# Redesigning an antibody Fv against a DinB family protein from Reinekea

The starting design is an Fv that lies across a mostly helical face of the target, a Reinekea DinB family protein.

Target sequence: MKTLCYANNDVLDQLALLIELTRPVYRETAEGAQASIGQHVRHILDHYRAVKTGIEENCIDYNRRHRNSPVEHCPESALETINELKHWLSTGAFTNNDIAVISEICLNTTQSERLHSNLSRELLYLINHSIHHMAYSSVLAKQLNINLPAHIGLAPGTRTHLRHQSEELTHA

Starting Fv: VH: EVHLLESGGNLVQPGGSLRLSCAASGFTFSYYYMSWVRQAPGKGLEWVSGVLSNGRIKDYADAVKGRFTITRDNSKNTLYLQMNSLRAEDTAIYYCAKNHLRYTGYDLGSWGQGTLVTVSS VL: DIQMTQSPSSLSASVGDRVTITCQASQDVSRYLAWYQQKPGKAPELRIYDASKLHTGVPSRFSGSGSGTDFTFTISSLQPEDIATYYCQQGLWFPRTFGPGTKVDIK

Predicted complex (target, then binder):
């Protein structure tokens, strides 16, 4: 459990850096894109909030959306939410309990399923889901003339491979 | 330039109360997690309490839970520590500390000079 | 609570010597470890964060390394102004916890 908590803290640190570097274009929609960087950030943070709330309710509802929230439009609001989530992850009071998950499953109709999961599996999902959206945000940032560090949006296994190739771009 | 100035340290009897203040300047106070850290004479550092930038989420060391209350007033750039039911082991220099980075609150980048609290009969 | 230990508790060295201090966490704290310098009569000052990153204005003779549970702080060439007590601090888990300190003196 603790390893998944600090892996998510690392993801939230990367997200905070992405937000800081994209402030000038946070609300912009690149030509051909369906969402701004701010909308991807809101989507990531909605998933974290769903898990946090779901622990208290013993059910994670990923269908809950906060569209047009301040997080979508204001980097400051997003960074504050990240701080609250990192605080939550730092409490260390997590057990790998069984937990229900509700999510939409159909592409062509509105249909949700209630699934059996556990907290470890959902914390892992948060990592991969967030990395996916950060990779998308890196492409959007480049289209908007902002180059993010090469490591943002890379999966953990890819980061390990690159470190073993001798050079780490985050070397101090 | 970040500046933190603690005040309110005094001599007080066991069971008494004190309120410490920390005046902050040189940074956007409302952005940062703020902490109190104490150091008993000749001893090491002990984190006492902290409060998230929004003022709602507060953290306490076990030794002070139920006796100490941290608050912040973002409009006055001031951090407070209300200390009740004081004990001799609360005797220390109390430092106000600002998190190093705004959104990765794991280390204490700036510290005040400290204010001395002495709890003695 | 994460318990932090430091070794040695004190040391004396000559100007120009290499000084090494170790810090051990009771549980995995990843890279979330800071080092503070406290000179006599003064408040602590951040020197190293994220295990190995120098805080702004810190001389290059200071360095840190490690991750997980075992960390090292090094002064490559001890200077007279480096007389202080050095504390490690884990910044991952609540409550934030400090090591007991290592007092560094000049012979």
């Amino acid at each position: 459990m603790k390893t998944l908590c600090y892996a998510n803290n690392d993801v939230l640190d990367q997200l905070a850096l992405l937000i800081e570097l994209t402030r000038p274009v946070y609300r912009e929609t690149a030509e051909g894109a369906q969402a701004s960087i701010g909308q991807h950030v809101r989507h990531i943070l909605d998933h974290y909030r769903a898990v946090k709330t779901g622990i208290e309710e013993n059910c994670i509802d990923y269908n809950r959306r906060h569209r047009n929230s301040p997080v979508e439009h204001c980097p400051e609001s997003a960074l504050e939410t990240i701080n609250e989530l990192k605080h939550w992850l730092s409490t260390g009071a997590f057990t790998n309990n069984d937990i229900a998950v509700i999510s939409e499953i159909c592409l062509n109709t509105t249909q949700s399923e209630r699934l059996h999961s556990n907290l470890s599996r959902e914390l892992l999902y948060l990592i991969n889901h967030s990395i996916h959206h950060m990779a998308y945000s890196s492409v959007l940032a480049k289209q908007l003339n902002i180059n993010l560090p090469a490591h943002i949006g890379l999966a953990p296994g890819t980061r390990t491979h690159l470190r073993h190739q001798s050079e780490e771009l985050t070397h101090a | 330039e970040v500046h933190l100035l603690e005040s309110g340290g005094n001599l007080v009897q066991p069971g008494g109360s004190l309120r410490l203040s920390c005046a902050a300047s040189g940074f956007t106070f409302s952005y940062y997690y703020m902490s109190w850290v104490r150091q008993a004479p000749g001893k090491g550092l002990e984190w006492v309490s902290g409060v998230l930038s929004n003022g709602r989420i507060k953290d306490y060391a076990d030794a002070v839970k139920g006796r100490f209350t941290i608050t912040r007033d973002n409009s006055k750039n001031t951090l407070y520590l209300q200390m009740n039911s004081l004990r001799a082991e609360d005797t220390a220099i109390y430092y106000c500390a600002k998190n190093h980075l705004r959104y990765t609150g794991y280390d204490l980048g700036s510290w005040g000079q400290g204010t001395l609290v002495t709890v003695s009969s | 609570d994460i318990q932090m230990t430091q070794s040695p508790s004190s040391l004396s060295a000559s100007v120009g010597d290499r000084v090494t201090i170790t810090c051990q966490a009771s549980q995995d704290v990843s890279r979330y470890l800071a080092w503070y310098q406290q000179k006599p009569g003064k408040a602590p000052e951040l020197r190293i964060y994220d295990a190995s990153k120098l805080h702004t204005g810190v001389p290059s003779r200071f360095s840190g390394s490690g991750s997980g549970t075992d960390f090292t702080f090094t002064i490559s060439s001890l200077q007279p102004e480096d007389i202080a007590t050095y504390y490690c601090q884990q910044g991952l888990w609540f409550p934030r916890t400090f090591g007991p300190g290592t007092k560094v003196d000049i012979k």

Numbering is sequential along each chain, not Kabat. Binder residues are labelled heavy or light, and all others are the target's. Every structure and outcome here is a model-based prediction, untested by experiment.

CDR-H2 sits against Glu80, Asn83, Glu84 and His87, while CDR-H3 reaches toward Asp13, Ala16, Glu20 and Leu79. CDR-L1 and CDR-L3 cover the stretch from Lys2 to Asp13 and the helix end around Ser90.

## The heavy loops and CDR-L3

The first variant combines heavy S53P, I57T, R102K and Y106F. Heavy Ser53 hydrogen bonds to Glu80, heavy Ile57 leans on His87, heavy Arg102 pairs with Glu76, and heavy Tyr106 grazes Lys86 and Ser90. The set is predicted to hurt binding badly, so the start remains the running best. No reliable pose emerges, which leaves the cause open.

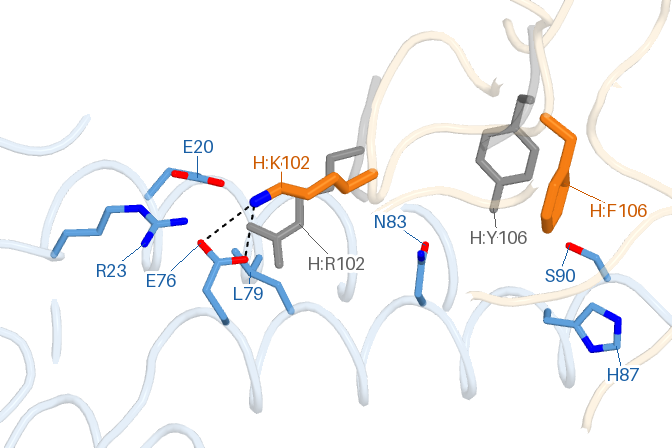
Heavy R102K and Y106F near Glu20, Glu76, His87 and Ser90, with old side chains gray, new ones orange and target residues blue. Throughout, dashed lines are the polar contacts of just the one model drawn; a bond that most other predictions lack is treated as absent in the text.

Next come heavy S53Q and I57Y with light K53V and L92G. The heavy positions again start at Glu80 and His87, light Lys53 has no lasting contact, and light Leu92 meets Tyr6 and Ser90. With these introduced, binding is expected to improve, and this becomes the running best. Heavy Tyr57 spans Glu84 and His87, while heavy Gln53 and light Gly92 make only faint contact. The broader aromatic surface may help, though no substitution is isolated.

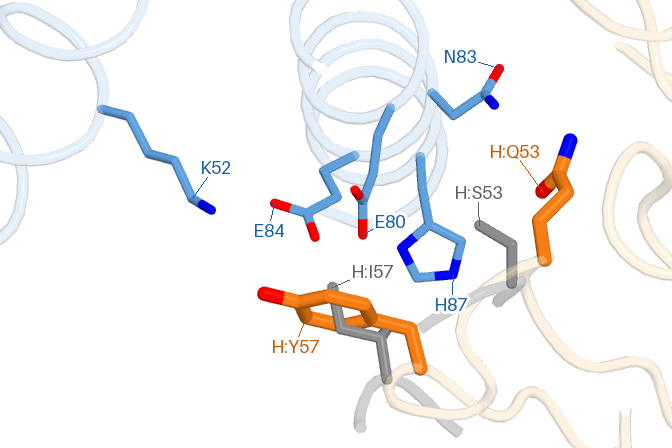
Heavy I57Y and S53Q beside Glu80, Asn83, Glu84 and His87.

Heavy R56H, D59N and G105D are tried with light W93Y. Heavy Arg56 pairs with Glu84, heavy Asp59 bonds to His87, heavy Gly105 brushes Lys86, and light Trp93 fills a patch including Lys2, Cys5, Tyr6 and Leu89. The variant weakens predicted binding and is dropped. Heavy Asn59 keeps its hydrogen bond, but heavy His56 loses the salt bridge and light Tyr93 rests only on Lys2. Either loss could matter.

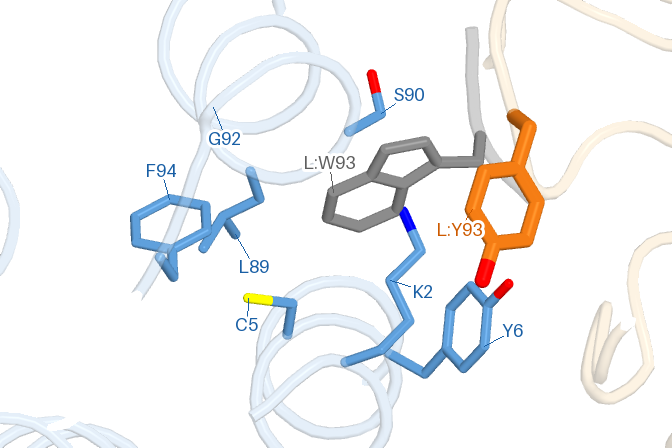
Light W93Y among Lys2, Cys5, Tyr6, Leu89 and Ser90.

Light G92F and F94I change CDR-L3, where light Gly92 hardly reaches Tyr6 and Ser90, and light Phe94 lies against His87, Ser90 and Thr91. The modelled interaction is reinforced, giving a new running best. Light Phe92 nestles among Cys5, Tyr6, Asn9, Leu89 and Ser90, and light Ile94 preserves the old contacts, including a backbone hydrogen bond to Ser90. The ring probably fills space that glycine leaves empty.

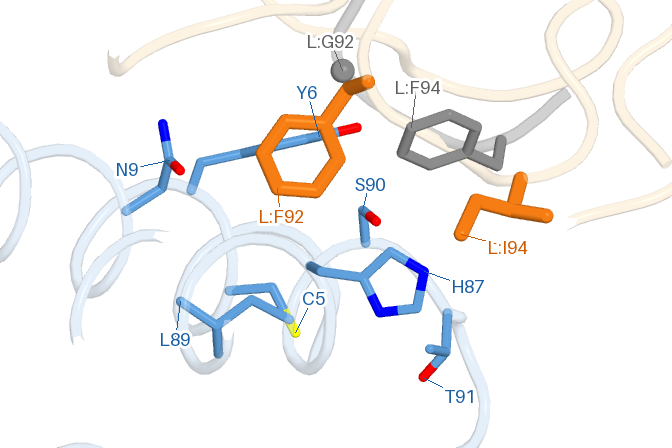
Light F94I and G92F against Cys5, Tyr6, Leu89, Ser90 and Thr91.

## Around Tyr6, His87 and Ser90

Heavy R56Y, D59T and Y106Q go in with light Y32M. The heavy residues they replace touch Glu84, His87 and, lightly, Lys86 and Ser90, while light Tyr32 lies on Tyr6 and hydrogen bonds to Asn9 and Asp10. In the prediction this is highly unfavorable to binding, and it is discarded. There is no trustworthy pose, though removing so many polar partners together is a plausible cause.

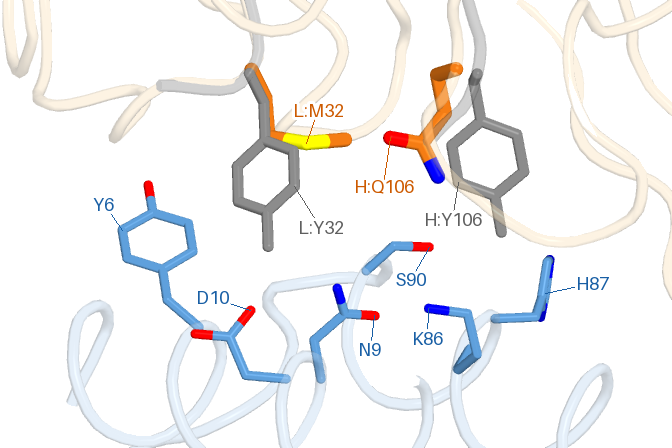
Light Y32M and heavy Y106Q, laid onto the earlier pose, near Tyr6, Asn9, Asp10 and Ser90.

Another variant restores starting residues through heavy Q53S and light F92L and I94F, and adds heavy Y106R. Heavy Gln53 touches Asn83, and the other positions cluster around Ser90. Binding is predicted to be much poorer, so the running best stands. The model finds no dependable pose. Since the restored residues all occur in the well-defined starting complex, suspicion falls on heavy Arg106.

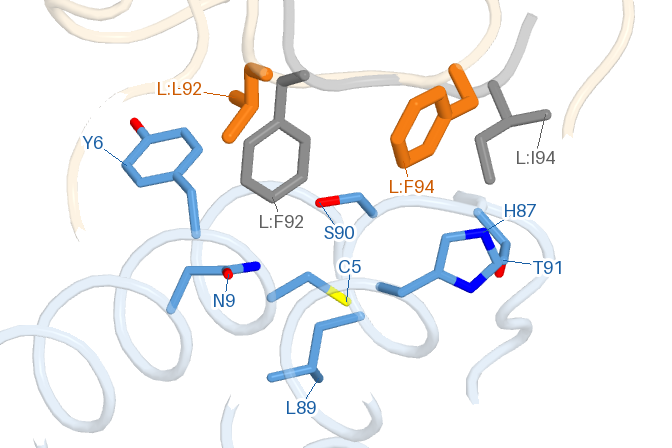
Light F92L and I94F beside Tyr6, His87, Leu89 and Ser90.

Heavy N54Q and Y106Q accompany light Q27R and F92L. Heavy Asn54 bonds to Glu80 and Glu84, light Gln27 bonds to Lys2, and heavy Tyr106 and light Phe92 both border Ser90. This set is computed to hurt binding severely and is rejected. Again the pose is unresolved, and again heavy Tyr106 is among the residues replaced.

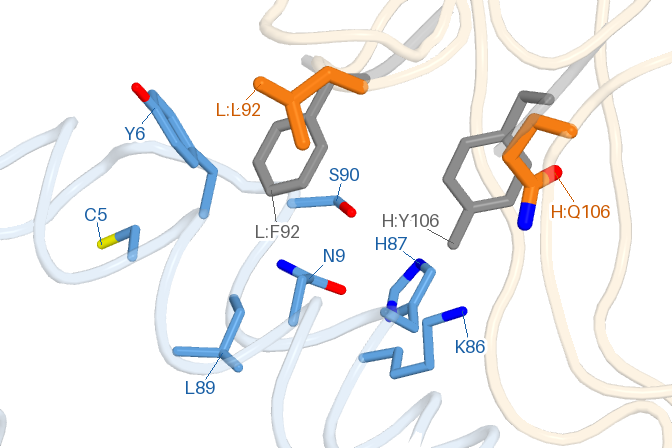
Light F92L and heavy Y106Q near Tyr6, Lys86, Leu89 and Ser90.

Heavy L52F and Y57H alter residues that both contact Glu84 and His87, with heavy Leu52 also reaching Asn83. With both introduced, binding is expected to weaken, and neither is kept. Heavy Phe52 holds the same partners, but heavy His57 no longer reaches Glu84, and neighboring contacts with Glu80 and Asn83 disappear. A bulkier residue beside a smaller ring may unsettle the loop.

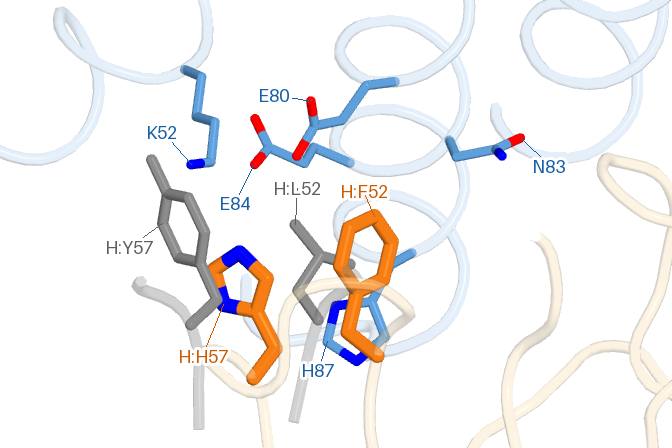
Heavy L52F and Y57H facing Glu80, Asn83, Glu84 and His87.

Heavy L108F changes a residue with no consistent contact, while light I94F changes one against His87, Ser90 and Thr91. The pair leaves predicted binding about as it is and is not adopted. Light Phe94 gives up Thr91 but retains the backbone bond to Ser90, so this position appears to accept either side chain.

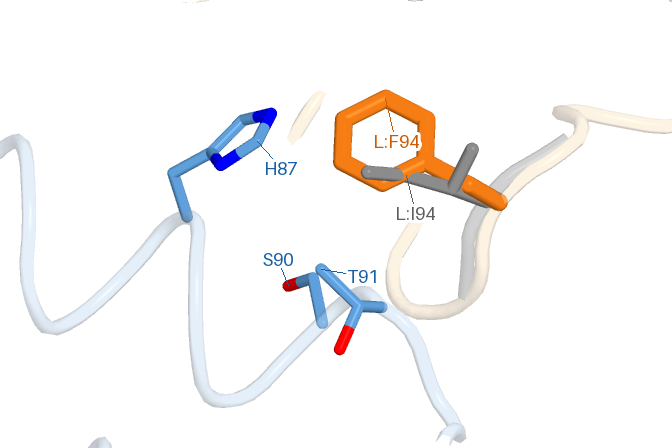
Light I94F by His87, Ser90 and Thr91, with the old binder laid onto the new pose.

## The acidic surfaces

Heavy Y31E and R102I replace a tyrosine that skims Glu76 and an arginine that pairs with Glu20 and Glu76, close to Arg23. The computed interaction is essentially undisturbed, and the running best stays. Heavy Glu31 makes no stable contact, and heavy Ile102 loses the salt bridges. Perhaps repulsion from Arg23 offsets much of their value.

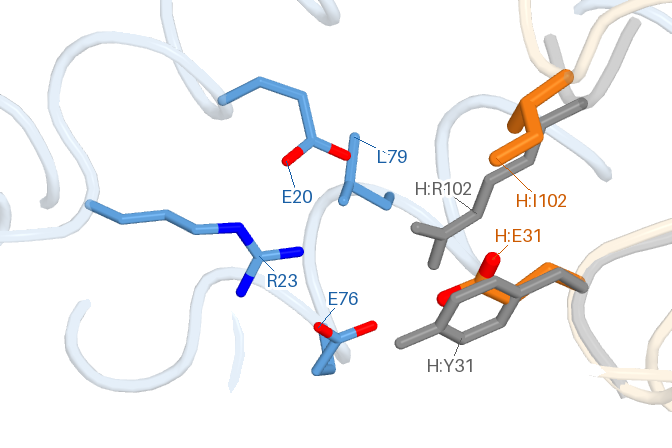
Heavy R102I and Y31E near Glu20, Arg23, Glu76 and Leu79.

Heavy Y33N is paired with light Y32V. Heavy Tyr33 only brushes His87, whereas light Tyr32 engages Tyr6, Asn9 and Asp10. The model finds this unfavorable to binding, and it is set aside. Heavy Asn33 gains a hydrogen bond to Asn83, but light Val32 falls out of contact, probably because it lacks tyrosine's reach and hydroxyl.

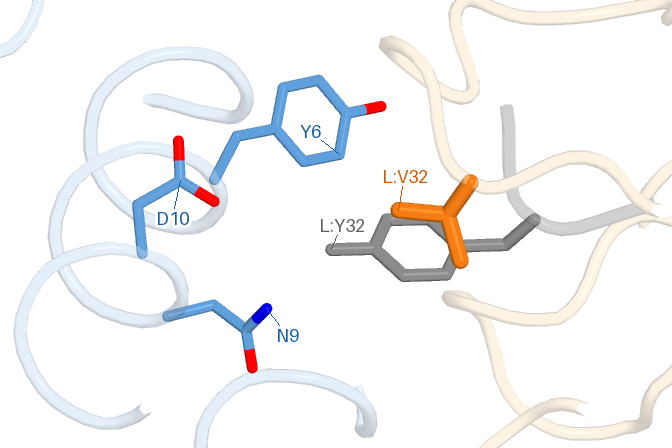
Light Y32V opposite Tyr6, Asn9 and Asp10.

Heavy R56M and light Y32D replace the partner of Glu84 and that same light tyrosine. Binding is predicted to be far poorer, so both are dropped. Heavy Met56 loses contact, and light Asp32 pairs with Arg159 and Arg163, outside the usual site. A carboxylate likely fits badly beside Asp10, and the new salt bridges evidently do not compensate.

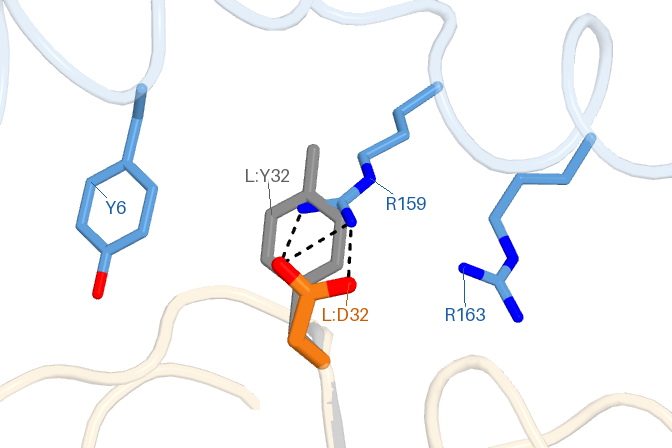
Light Y32D with Tyr6, Arg159 and Arg163, the old binder laid onto the new pose.

## The CDR-H3 tip and surrounding loops

Heavy Y103W comes with light R96L. Heavy Tyr103 rests on Ala16 and Leu79 and hydrogen bonds to Glu20 and Lys86, while light Arg96 just grazes Ser90. The pair is predicted to help binding and becomes the running best. Heavy Trp103 lies against all the same residues without those hydrogen bonds, and the heavy Thr104 backbone now bonds to Asp13 and Lys86. The larger ring may seat the loop better, although light Leu96 could contribute indirectly.

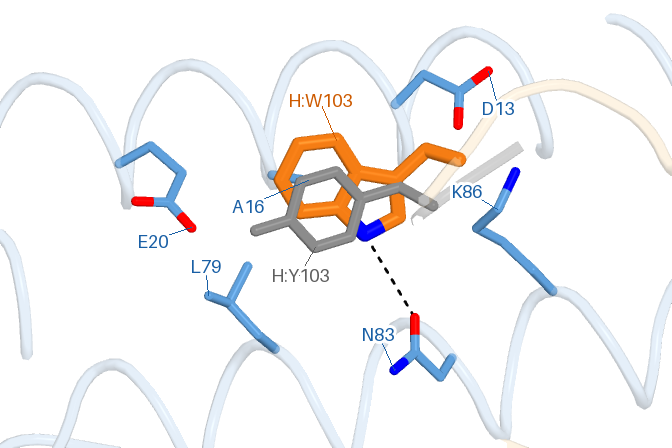
Heavy Y103W among Asp13, Ala16, Glu20, Leu79 and Lys86.

Light W93Y and I94H replace the tryptophan against Lys2, Cys5, Tyr6 and Ser90 and the isoleucine against Ser90 and Thr91. With these introduced, modelled binding weakens, and the running best is unchanged. Light Tyr93 hydrogen bonds to Lys2 and Tyr6, and light His94 to Ser90, but contact with Cys5 and Thr91 is lost. Polar bonds seem a poor trade for nonpolar coverage here.

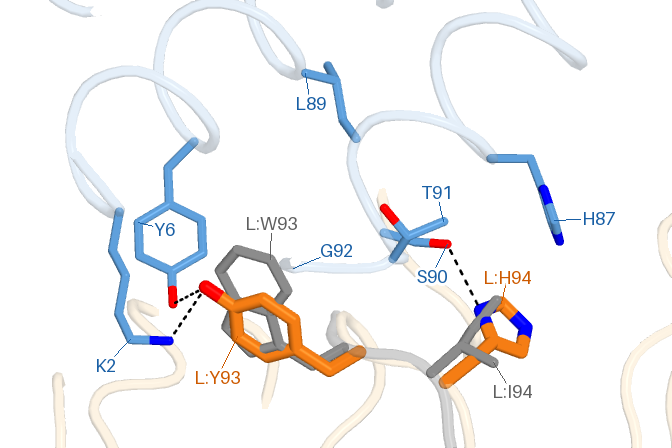
Light W93Y and I94H around Lys2, Tyr6, Ser90 and Thr91.

Light S30K and I94L change residues touching Tyr6 and the Ser90–Thr91 pair, respectively. The variant weakens computed binding and is not kept. Light Lys30 still meets Tyr6, light Leu94 loses Thr91, and heavy Thr104 loses its backbone bonds. Phenylalanine also gives up Thr91 without apparent cost, so the local contacts do not explain this well.

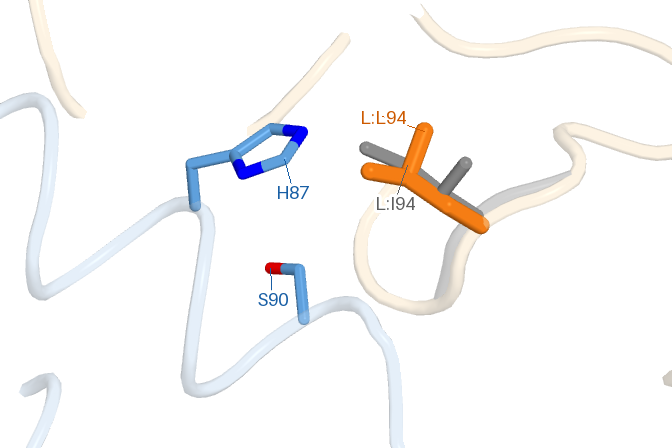
Light I94L by His87 and Ser90, with the old binder laid onto the new pose.

Heavy L52P and Y106L replace the leucine against Asn83, Glu84 and His87 and the tyrosine now resting on Ser90. The predicted interaction is severely undermined, and the variant is discarded. Heavy Pro52 retains only His87, and heavy Leu106 loses contact. Proline may distort CDR-H2, and the tyrosine may be needed to support CDR-H3.

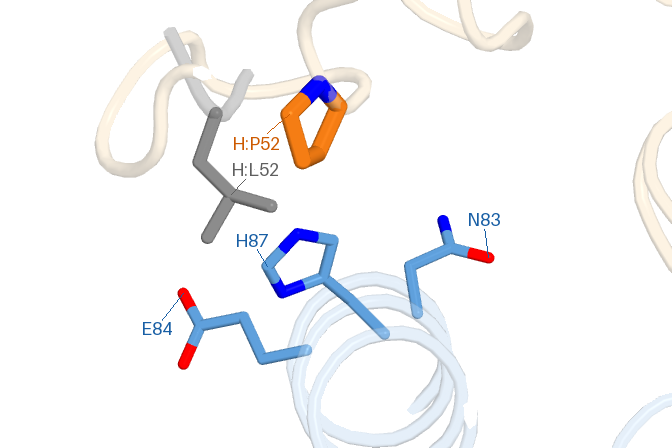
Heavy L52P beside Asn83, Glu84 and His87.

Heavy N54R, R56K and T104K join light D28N. Heavy Asn54 and Arg56 engage the Glu80–Glu84 patch, heavy Thr104 bonds to Asp13 and Lys86, and light Asp28 bonds to Tyr6. In the model the set is inconsequential for binding, so it is not adopted. Heavy Arg54 gains a salt bridge to Glu80 as heavy Lys56 loses the one to Glu84, plausibly an even exchange. The other positions bond through their backbones, and those bonds persist.

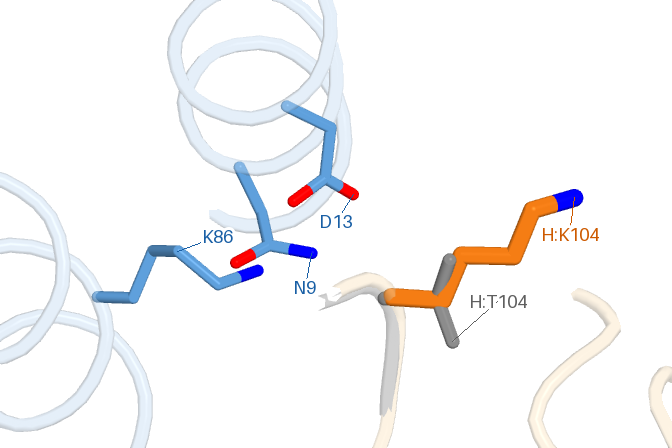
Heavy T104K near Asn9, Asp13 and Lys86.

## What the target wants

The overall best carries heavy S53Q, I57Y and Y103W with light K53V, L92F, F94I and R96L. Its modelled interface is confident, and it is predicted to bind far better than the start.

Final Fv: VH: EVHLLESGGNLVQPGGSLRLSCAASGFTFSYYYMSWVRQAPGKGLEWVSGVLQNGRYKDYADAVKGRFTITRDNSKNTLYLQMNSLRAEDTAIYYCAKNHLRWTGYDLGSWGQGTLVTVSS VL: DIQMTQSPSSLSASVGDRVTITCQASQDVSRYLAWYQQKPGKAPELRIYDASVLHTGVPSRFSGSGSGTDFTFTISSLQPEDIATYYCQQGFWIPLTFGPGTKVDIK

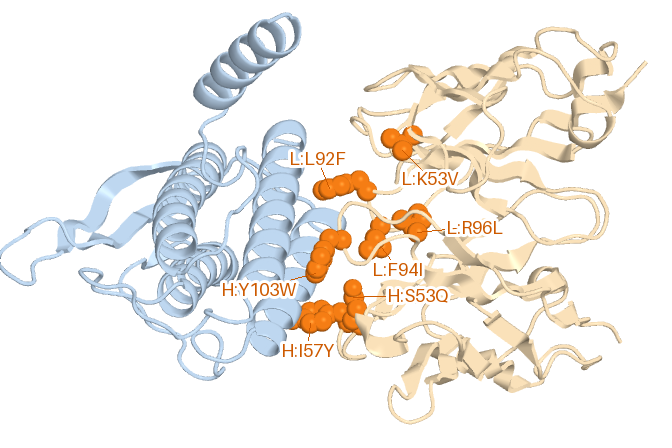
The final complex, with the target pale blue, the binder pale orange and side chains that differ from the start as orange spheres.

The predictions favor large aromatic side chains on the helical surfaces: light Phe92 and Trp93 around Cys5, Tyr6 and Ser90, heavy Trp103 over Ala16 and Leu79, and heavy Tyr57 across Glu84 and His87. They also favor heavy Leu52, light Tyr32 for its bonds to Asn9 and Asp10, and isoleucine or phenylalanine at light 94, whose backbone bonds to Ser90. CDR-H2 appears to suit hydrogen-bond donors and a positive charge facing Glu80 and Glu84, whereas the salt bridges of heavy Arg102 look dispensable.

The predictions argue against shrinking light Trp93, making light 32 small or acidic, and putting proline in CDR-H2. Heavy Tyr106 is also best kept despite its modest contact, since every variant replacing it fares far worse. Substitutions always come in groups here, so each single-position preference is an inference.